Reading the interface of a minibinder for a bacterial N-acetyltransferase

The starting design is a 65-residue minibinder that rests two strands and a long C-terminal loop against a bacterial N-acetyltransferase. Every structure here, and every gain or loss, is computed rather than measured.

Target: MHIRPATDTDIPQLVEVWERGSLIAHDFIPASYWRGQREAMAEQYLPAAETYVIVGSDGESPAGFLSLMDSRVAALFVEPEAQGRGLGRELLRHAMTLRDSLDLQVYQKNETAVQFYKRQGFVVTDNCTDPNTGEAEYVMAWSQQASG

Starting design: DREIIERAMEELRELARTAPERFAMPVQVRLRLSDGNYLLAAFFRGGELRFVLFNFDGKNRPPQN

Co-folded model of the target and the binder:
């Protein structure tokens, strides 16, 4: 497995990875919400973001991706069948080589993701609500100065 | 606020003309507007330079992981 920048030809697969991941991890939000965001994901969010993909040794179909909006990890998704192999950690560590600090928002009900980010050195810094879904979120942050 | 956004877009268009290699990844700039903080992203799609404006403090956020 290796990490490379996303290209436009990756976008259809990234939308599928994102949608499948969202439907599973965010089942407390109606599926119609995620399906209704497909066009914005394909035409607005993914093209505008600094996105990295993780692919097999043959460089083909992405198994996961991470998108940056400045210091914010706006998205991190791994194919359900590829989960449990440390791919999310590899993508996040790549982002850590690119930034002095990172921040993100994660739904409080997504307990698996919250624990994943804590294991990677993120700490909760605030609480908020996603205005689009009404769901409670944590704001989490990481910095190169782990003791600071 | 329109003038701030339009000036940033003009600067990004000039950058795309003079240094197109900088657009291998989307180019993002922070803007402070009267109602909050924004990120203006510029990228090529179909050979044309496109722009998206995100409000960091509000509803126009990328989907969460």
């Amino acid at each position: 497995m290796h990490i490379r920048p996303a290209t436009d030809t990756d976008i259809p697969q990234l939308v599928e990875v994102w949608e499948r991941g969202s439907l599973i991890a965010h089942d407390f939000i109606p599926a119609s919400y995620w399906r209704g965001q497909r066009e914005a994901m394909a035409e607005q969010y993914l093209p505008a973001a600094e996105t990295y993909v993780i692919v097999g040794s043959d460089g083909e179909s992405p198994a996961g991706f991470l998108s940056l909006m400045d210091s914010r990890v706006a998205a991190l998704f791994v194919e359900p069948e590829a989960q449990g192999r440390g791919l999310g950690r590899e993508l996040l560590r790549h982002a850590m080589t690119l930034r002095d600090s990172l921040d993100l928002q994660v739904y409080q009900k997504n307990e698996t993701a919250v624990q994943f980010y804590k294991r990677q050195g993120f700490v909760v810094t605030d609480n908020c609500t996603d205005p689009n879904t009404g769901e409670a979120e944590y704001v989490m942050a990481w910095s190169q100065q782990a003791s600071g | 606020d329109r003038e701030i956004i339009e000036r940033a877009m003009e600067e990004l268009r000039e950058l795309a003309r003079t240094a197109p290699e900088r657009f291998a990844m989307p180019v993002q700039v922070r803007l402070r507007l009267s109602d909050g903080n924004y990120l203006l992203a510029a990228f090529f799609r179909g050979g044309e330079l496109r722009f998206v404006l995100f409000n960091f403090d509000g509803k126009n956020r990328p989907p969460q992981n």

The binder's strands cover target P47, A48, M69 and D70, while its tail runs past target Y45 toward Q105 and Y117. Each variant mutates the baseline, the best binder so far.

Would M25→F + F54→Y be expected to bind better or worse than the baseline?

Prediction: Worse. In a binder loop, F25 loses methionine's contact with target T51. On the third strand, Y54 adds a hydrogen bond to the target's Q44 backbone, but binder F56 loses one to target R72. The baseline stays.

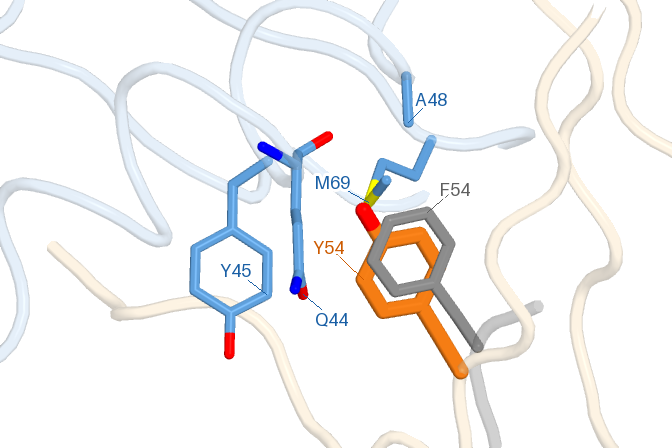
F54→Y near target Q44, Y45 and M69, with the old side chain gray, the new one orange and target residues blue. Each close-up shows one of several predicted models, with close polar atoms joined by dashes; the description keeps to bonds found in a majority of the models.

Is D57→R + Q64→P a predicted gain, loss or neutral change?

Prediction: Gain. Loop residue 57, previously without a steady partner, forms a salt bridge with target D126. P64 extends its packing from target Q105 to Y107 and E137. Complementary charge and a stiffer tail may both help. This becomes the baseline.

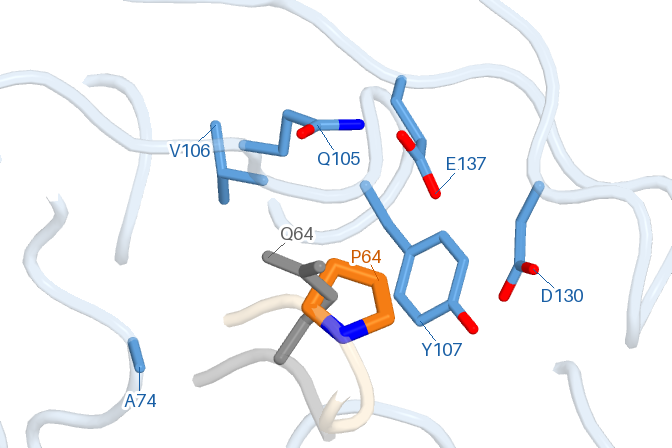
Q64→P beside target Q105, Y107 and E137.

Does P26→K + P62→R bind at least as well as the baseline in the model?

Prediction: No, it falls far short. Binder P26 packed against target A48 and A49, and P62 against target Y45 and M69. With long, charged replacements, no reliable pose emerges, perhaps because these loops need rigidity.

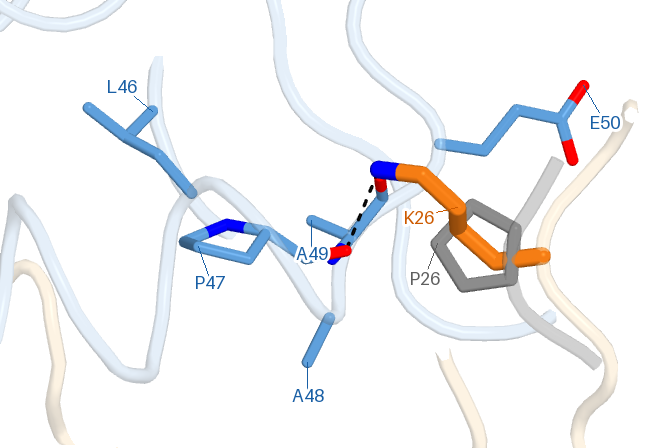
P26→K near target A48 and A49.

By your best estimate, does R45→E + P64→V strengthen, weaken or preserve binding?

Prediction: Weakens it. On the second strand, E45 loses arginine's salt bridge to target E43, whose charge it now shares. V64 keeps target Q105 and Y107 but loses E137. Neither mutation is kept.

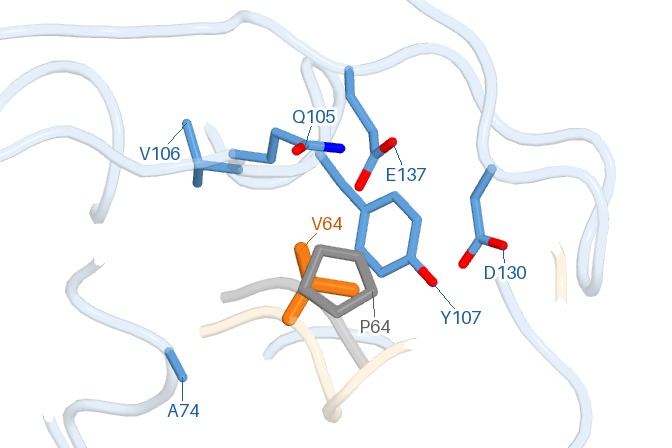
P64→V beside target Q105, Y107 and E137.

Would L39→S + P62→E be expected to bind better or worse?

Prediction: Much worse. Strand residue 39 stops packing on target M69, and E62 loses proline's hold on target Y45 and M69. Polar replacements probably suit this hydrophobic patch poorly.

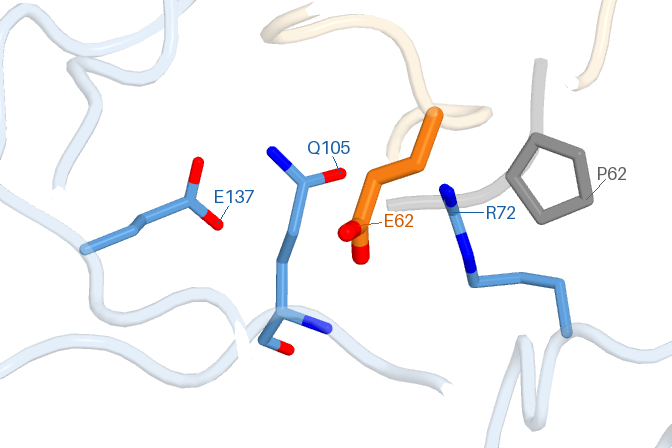
P62→E near target R72, Q105 and E137, with the old binder laid onto the new pose.

How would you label R45→L + R57→N: gain, loss or neutral?

Prediction: Loss. The binder's salt bridges to target E43 and D126 both disappear. Its neutral replacements only graze the surface, suggesting that these acidic sites favor a positive partner.

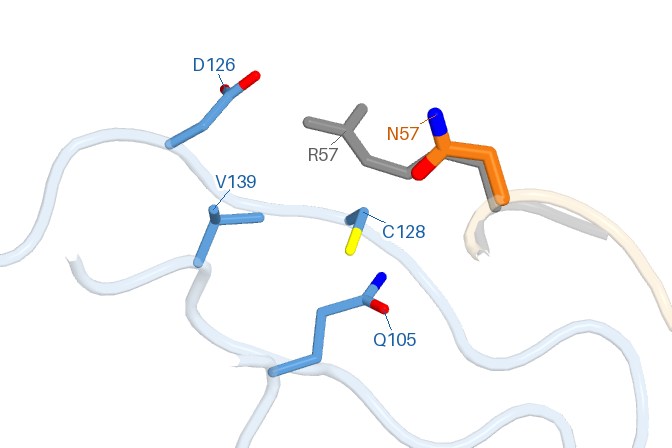
R57→N near target Q105, D126 and C128.

I need to match the baseline. Is R45→M + F54→D predicted to clear that bar?

Prediction: No, it falls short. M45 packs on target E43 and P47 but cannot form a salt bridge. D54 gives up the ring's packing on target Y45, A48 and M69, and its charge is probably unwelcome there.

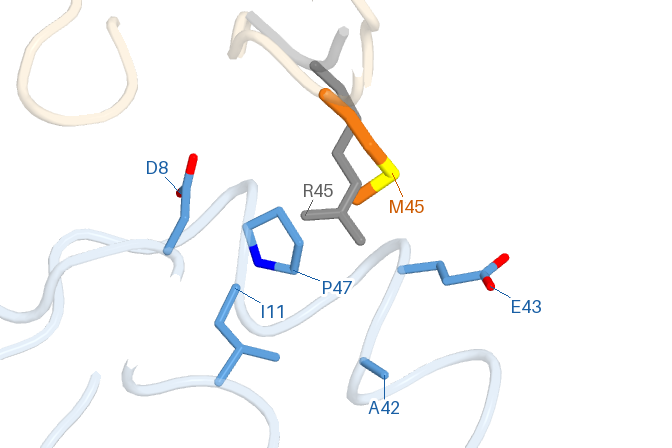
R45→M near target E43 and P47.

What is your estimate for F43→A + P62→V: stronger, weaker or unchanged binding?

Prediction: Far weaker. On the second strand, A43 scarcely reaches target P47, where phenylalanine covered both P47 and A48. V62 keeps proline's partners and adds target A74. The missing ring is a plausible cause, though the tail may also loosen.

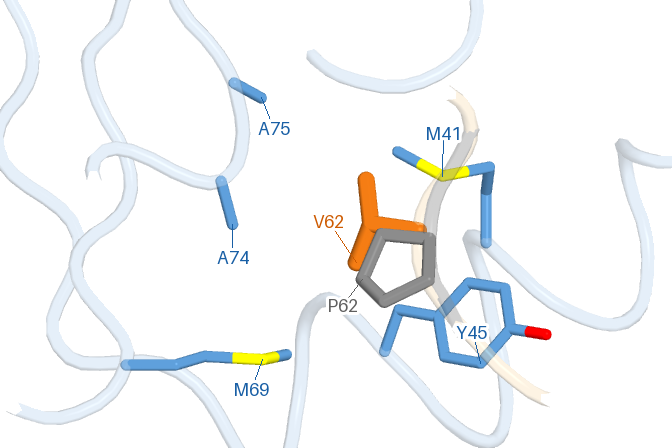
P62→V among target Y45, M69 and A74.

Should F43→L + K59→H bind better or worse in the model?

Prediction: Much worse. The binder cannot be placed with confidence. The mutations replace the ring over target P47 and A48 and the loop lysine against target P131 and N132, and either could be responsible.

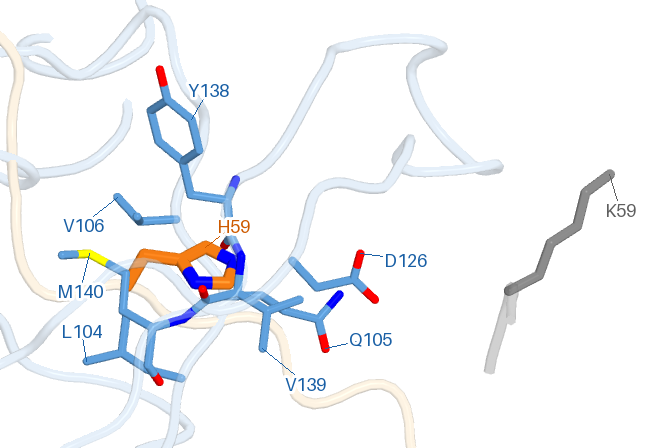
K59→H near target Q105, D126 and V139, with the variant laid onto the earlier pose.

Does L39→S + N65→S count as a predicted gain, loss or neither?

Prediction: A large loss. S39 only brushes target M69. Terminal N65 hydrogen-bonded to the target backbone at V73, L76, Q105 and Y107, whereas S65 holds nothing steadily and the pose shifts. Serine may be too short for either site.

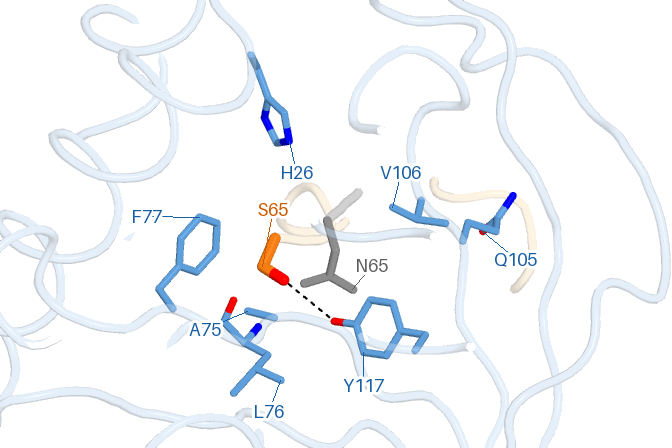
N65→S near target L76, Q105 and V106.

Is R30→P + F54→V expected to be at least as good as the baseline?

Prediction: Yes, and it surpasses it. On the first strand, P30 gives up a salt bridge to target D70, and V54 retains only target Y45. Binder V52 now packs on target Q44 and Y45, but the contacts do not fully explain the gain. Both mutations carry forward.

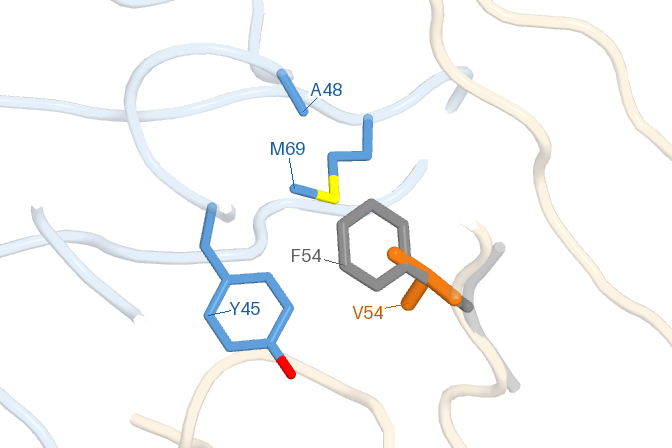
F54→V near target Y45, A48 and M69.

Would you estimate that F43→H + F56→Y strengthens, weakens or preserves binding?

Prediction: Weakens it greatly. H43 still meets target P47 and A48, and loop residue Y56 still meets target M69, R72 and Q105. These contacts offer no explanation, though burying more polar rings may be costly.

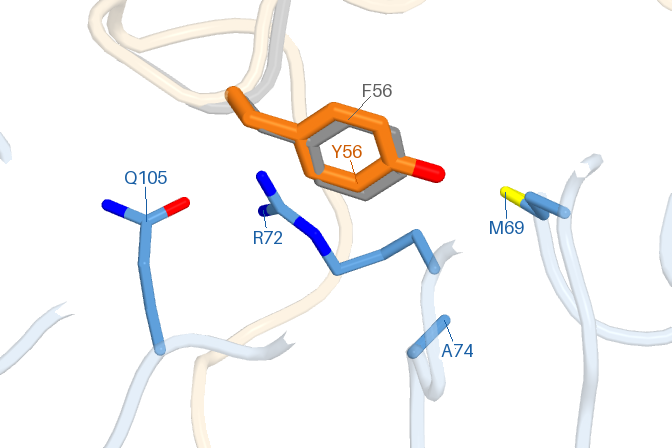
F56→Y beside target M69, R72 and Q105.

Would R57→D + P64→Q be modelled as a better or worse binder?

Prediction: Worse. Restoring these starting residues breaks the salt bridge to target D126. Q64 makes new hydrogen bonds to target Q105 and E137, but binder N65 loses its backbone pairing with target Q105 and Y107.

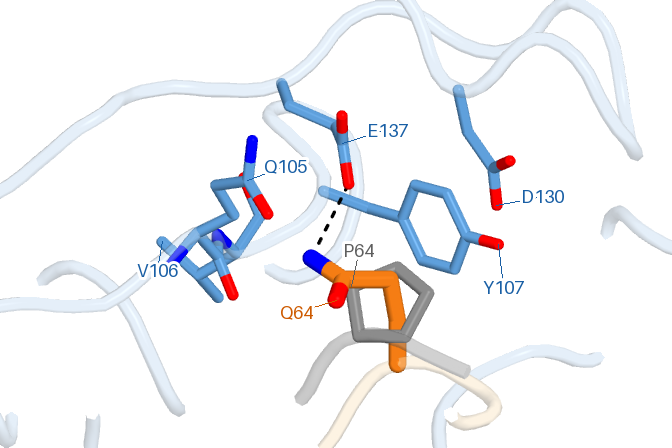
P64→Q beside target Q105, Y107 and E137.

Gain, loss or neutral: what is predicted for R61→F + N65→Q?

Prediction: A large loss. In the tail, F61 packs on target Y45 and M69, abandoning arginine's salt bridges to target D130 and E137. Of asparagine's network, Q65 retains only a hydrogen bond to target H26.

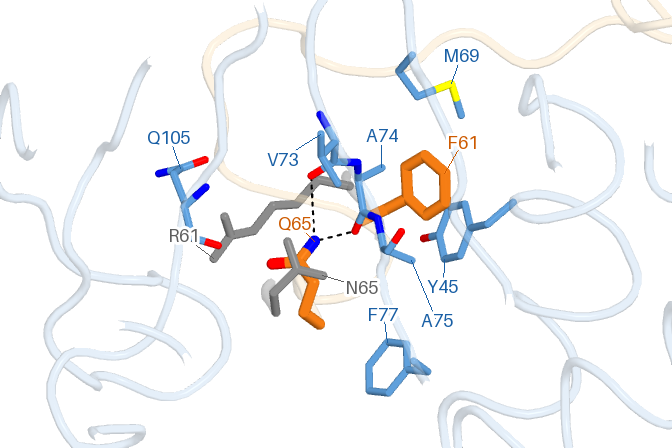
R61→F + N65→Q near target Y45, M69, V73 and Q105.

Does Q28→F + N65→Q meet the baseline's predicted standard?

Prediction: Yes, and it exceeds it. On the first strand, F28 trades hydrogen bonds to the target backbone for packing on target M69 and D70. Q65 keeps the backbone pairing with target Q105 and Y107 and adds a hydrogen bond to target Y117. Glutamine can fit here, which suggests R61→F drove the previous loss. This is the new baseline.

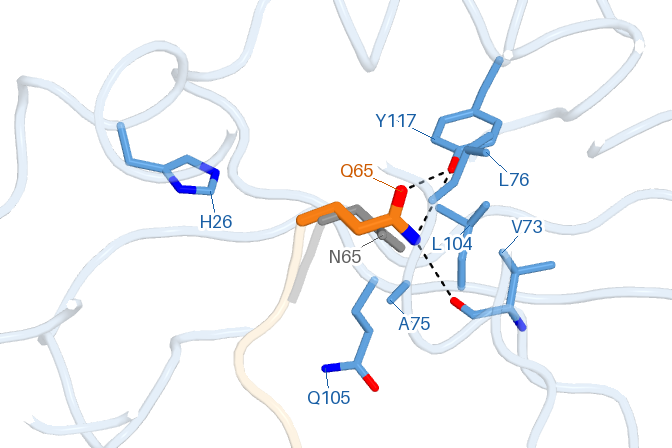
N65→Q near target V73, Q105 and Y117.

By your estimate, does P26→A + R45→N strengthen, weaken or preserve binding?

Prediction: Weakens it sharply, leaving no dependable pose. Binder P26 lay against target A48, A49 and E50, while R45 bridged target D8 and E43. Lost loop rigidity and lost charge could both contribute.

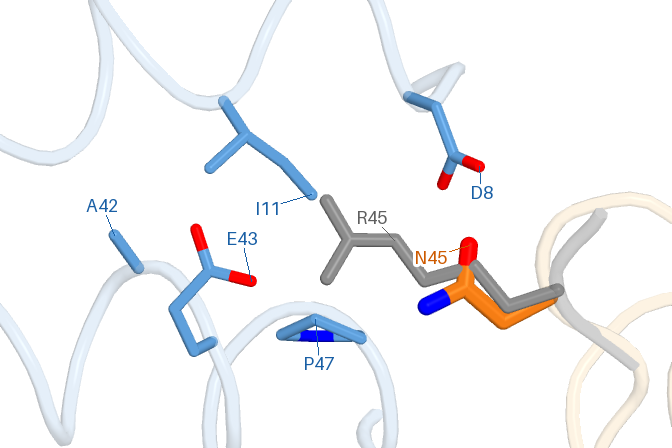
R45→N near target D8 and E43, with the variant laid onto the earlier pose.

Would R45→K + R57→Y be expected to bind better or worse?

Prediction: Much worse, with no credible placement. K45 stays positive but lacks the broad tip with which arginine paired with target D8 and E43. Y57 has no charge to offer target D126. Their effects cannot be separated.

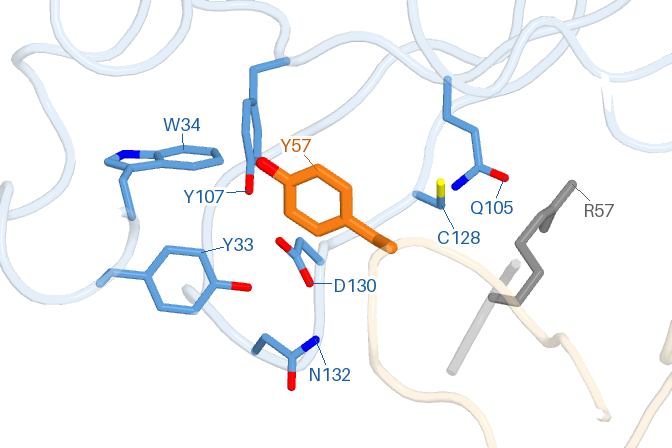
R57→Y near target Y107, C128 and D130, with the variant laid onto the earlier pose.

Would you label A41→E + N60→D a gain, a loss or neutral?

Prediction: A large loss, and the pose becomes uncertain. Binder A41, on the second strand, and N60, in the loop, made only glancing contact with target A48 and Y45, respectively. Adding negative charge near an acidic surface may be the problem.

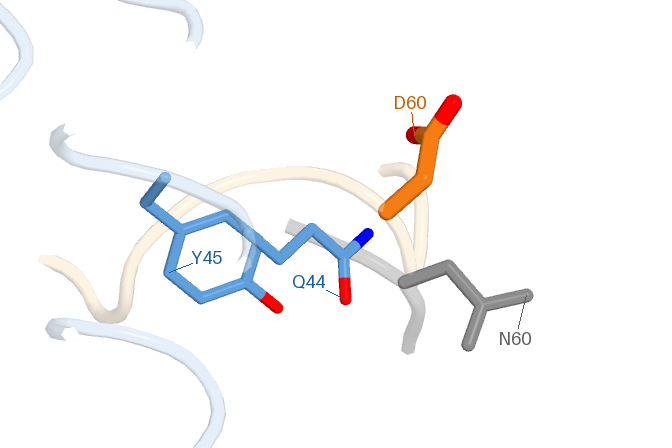
N60→D near target Q44 and Y45.

The best design carries Q28→F + R30→P + F54→V + D57→R + Q64→P + N65→Q and is predicted to bind far better than the start.

Final design: DREIIERAMEELRELARTAPERFAMPVFVPLRLSDGNYLLAAFFRGGELRFVLVNFRGKNRPPPQ

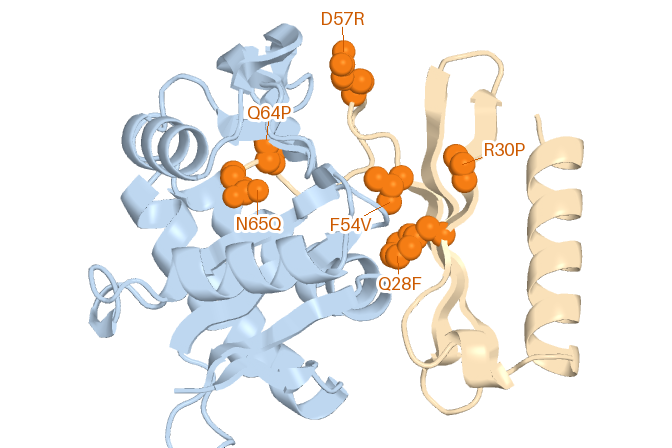
The final complex, with the target pale blue, the binder pale orange and side chains that differ from the start as orange spheres.

Because mutations came in pairs, each position's role remains an inference. The predictions favor nonpolar cover for target Y45, P47, A48 and M69, supplied by binder P26, F28, L39, F43, V52, F56 and P62, with valine sufficient at 54. They favor arginine at binder positions 45, 57 and 61, facing target D8 and E43, D126, and D130 and E137, respectively. At the tail, they favor proline at 64 and an amide side chain at 65, whose backbone pairs with target Q105 and Y107.

They disfavor adding acidic residues at the interface, replacing those arginines or prolines, shrinking F43, and putting polar groups on the hydrophobic patch. Extra hydrogen bonds alone do not ensure a predicted gain.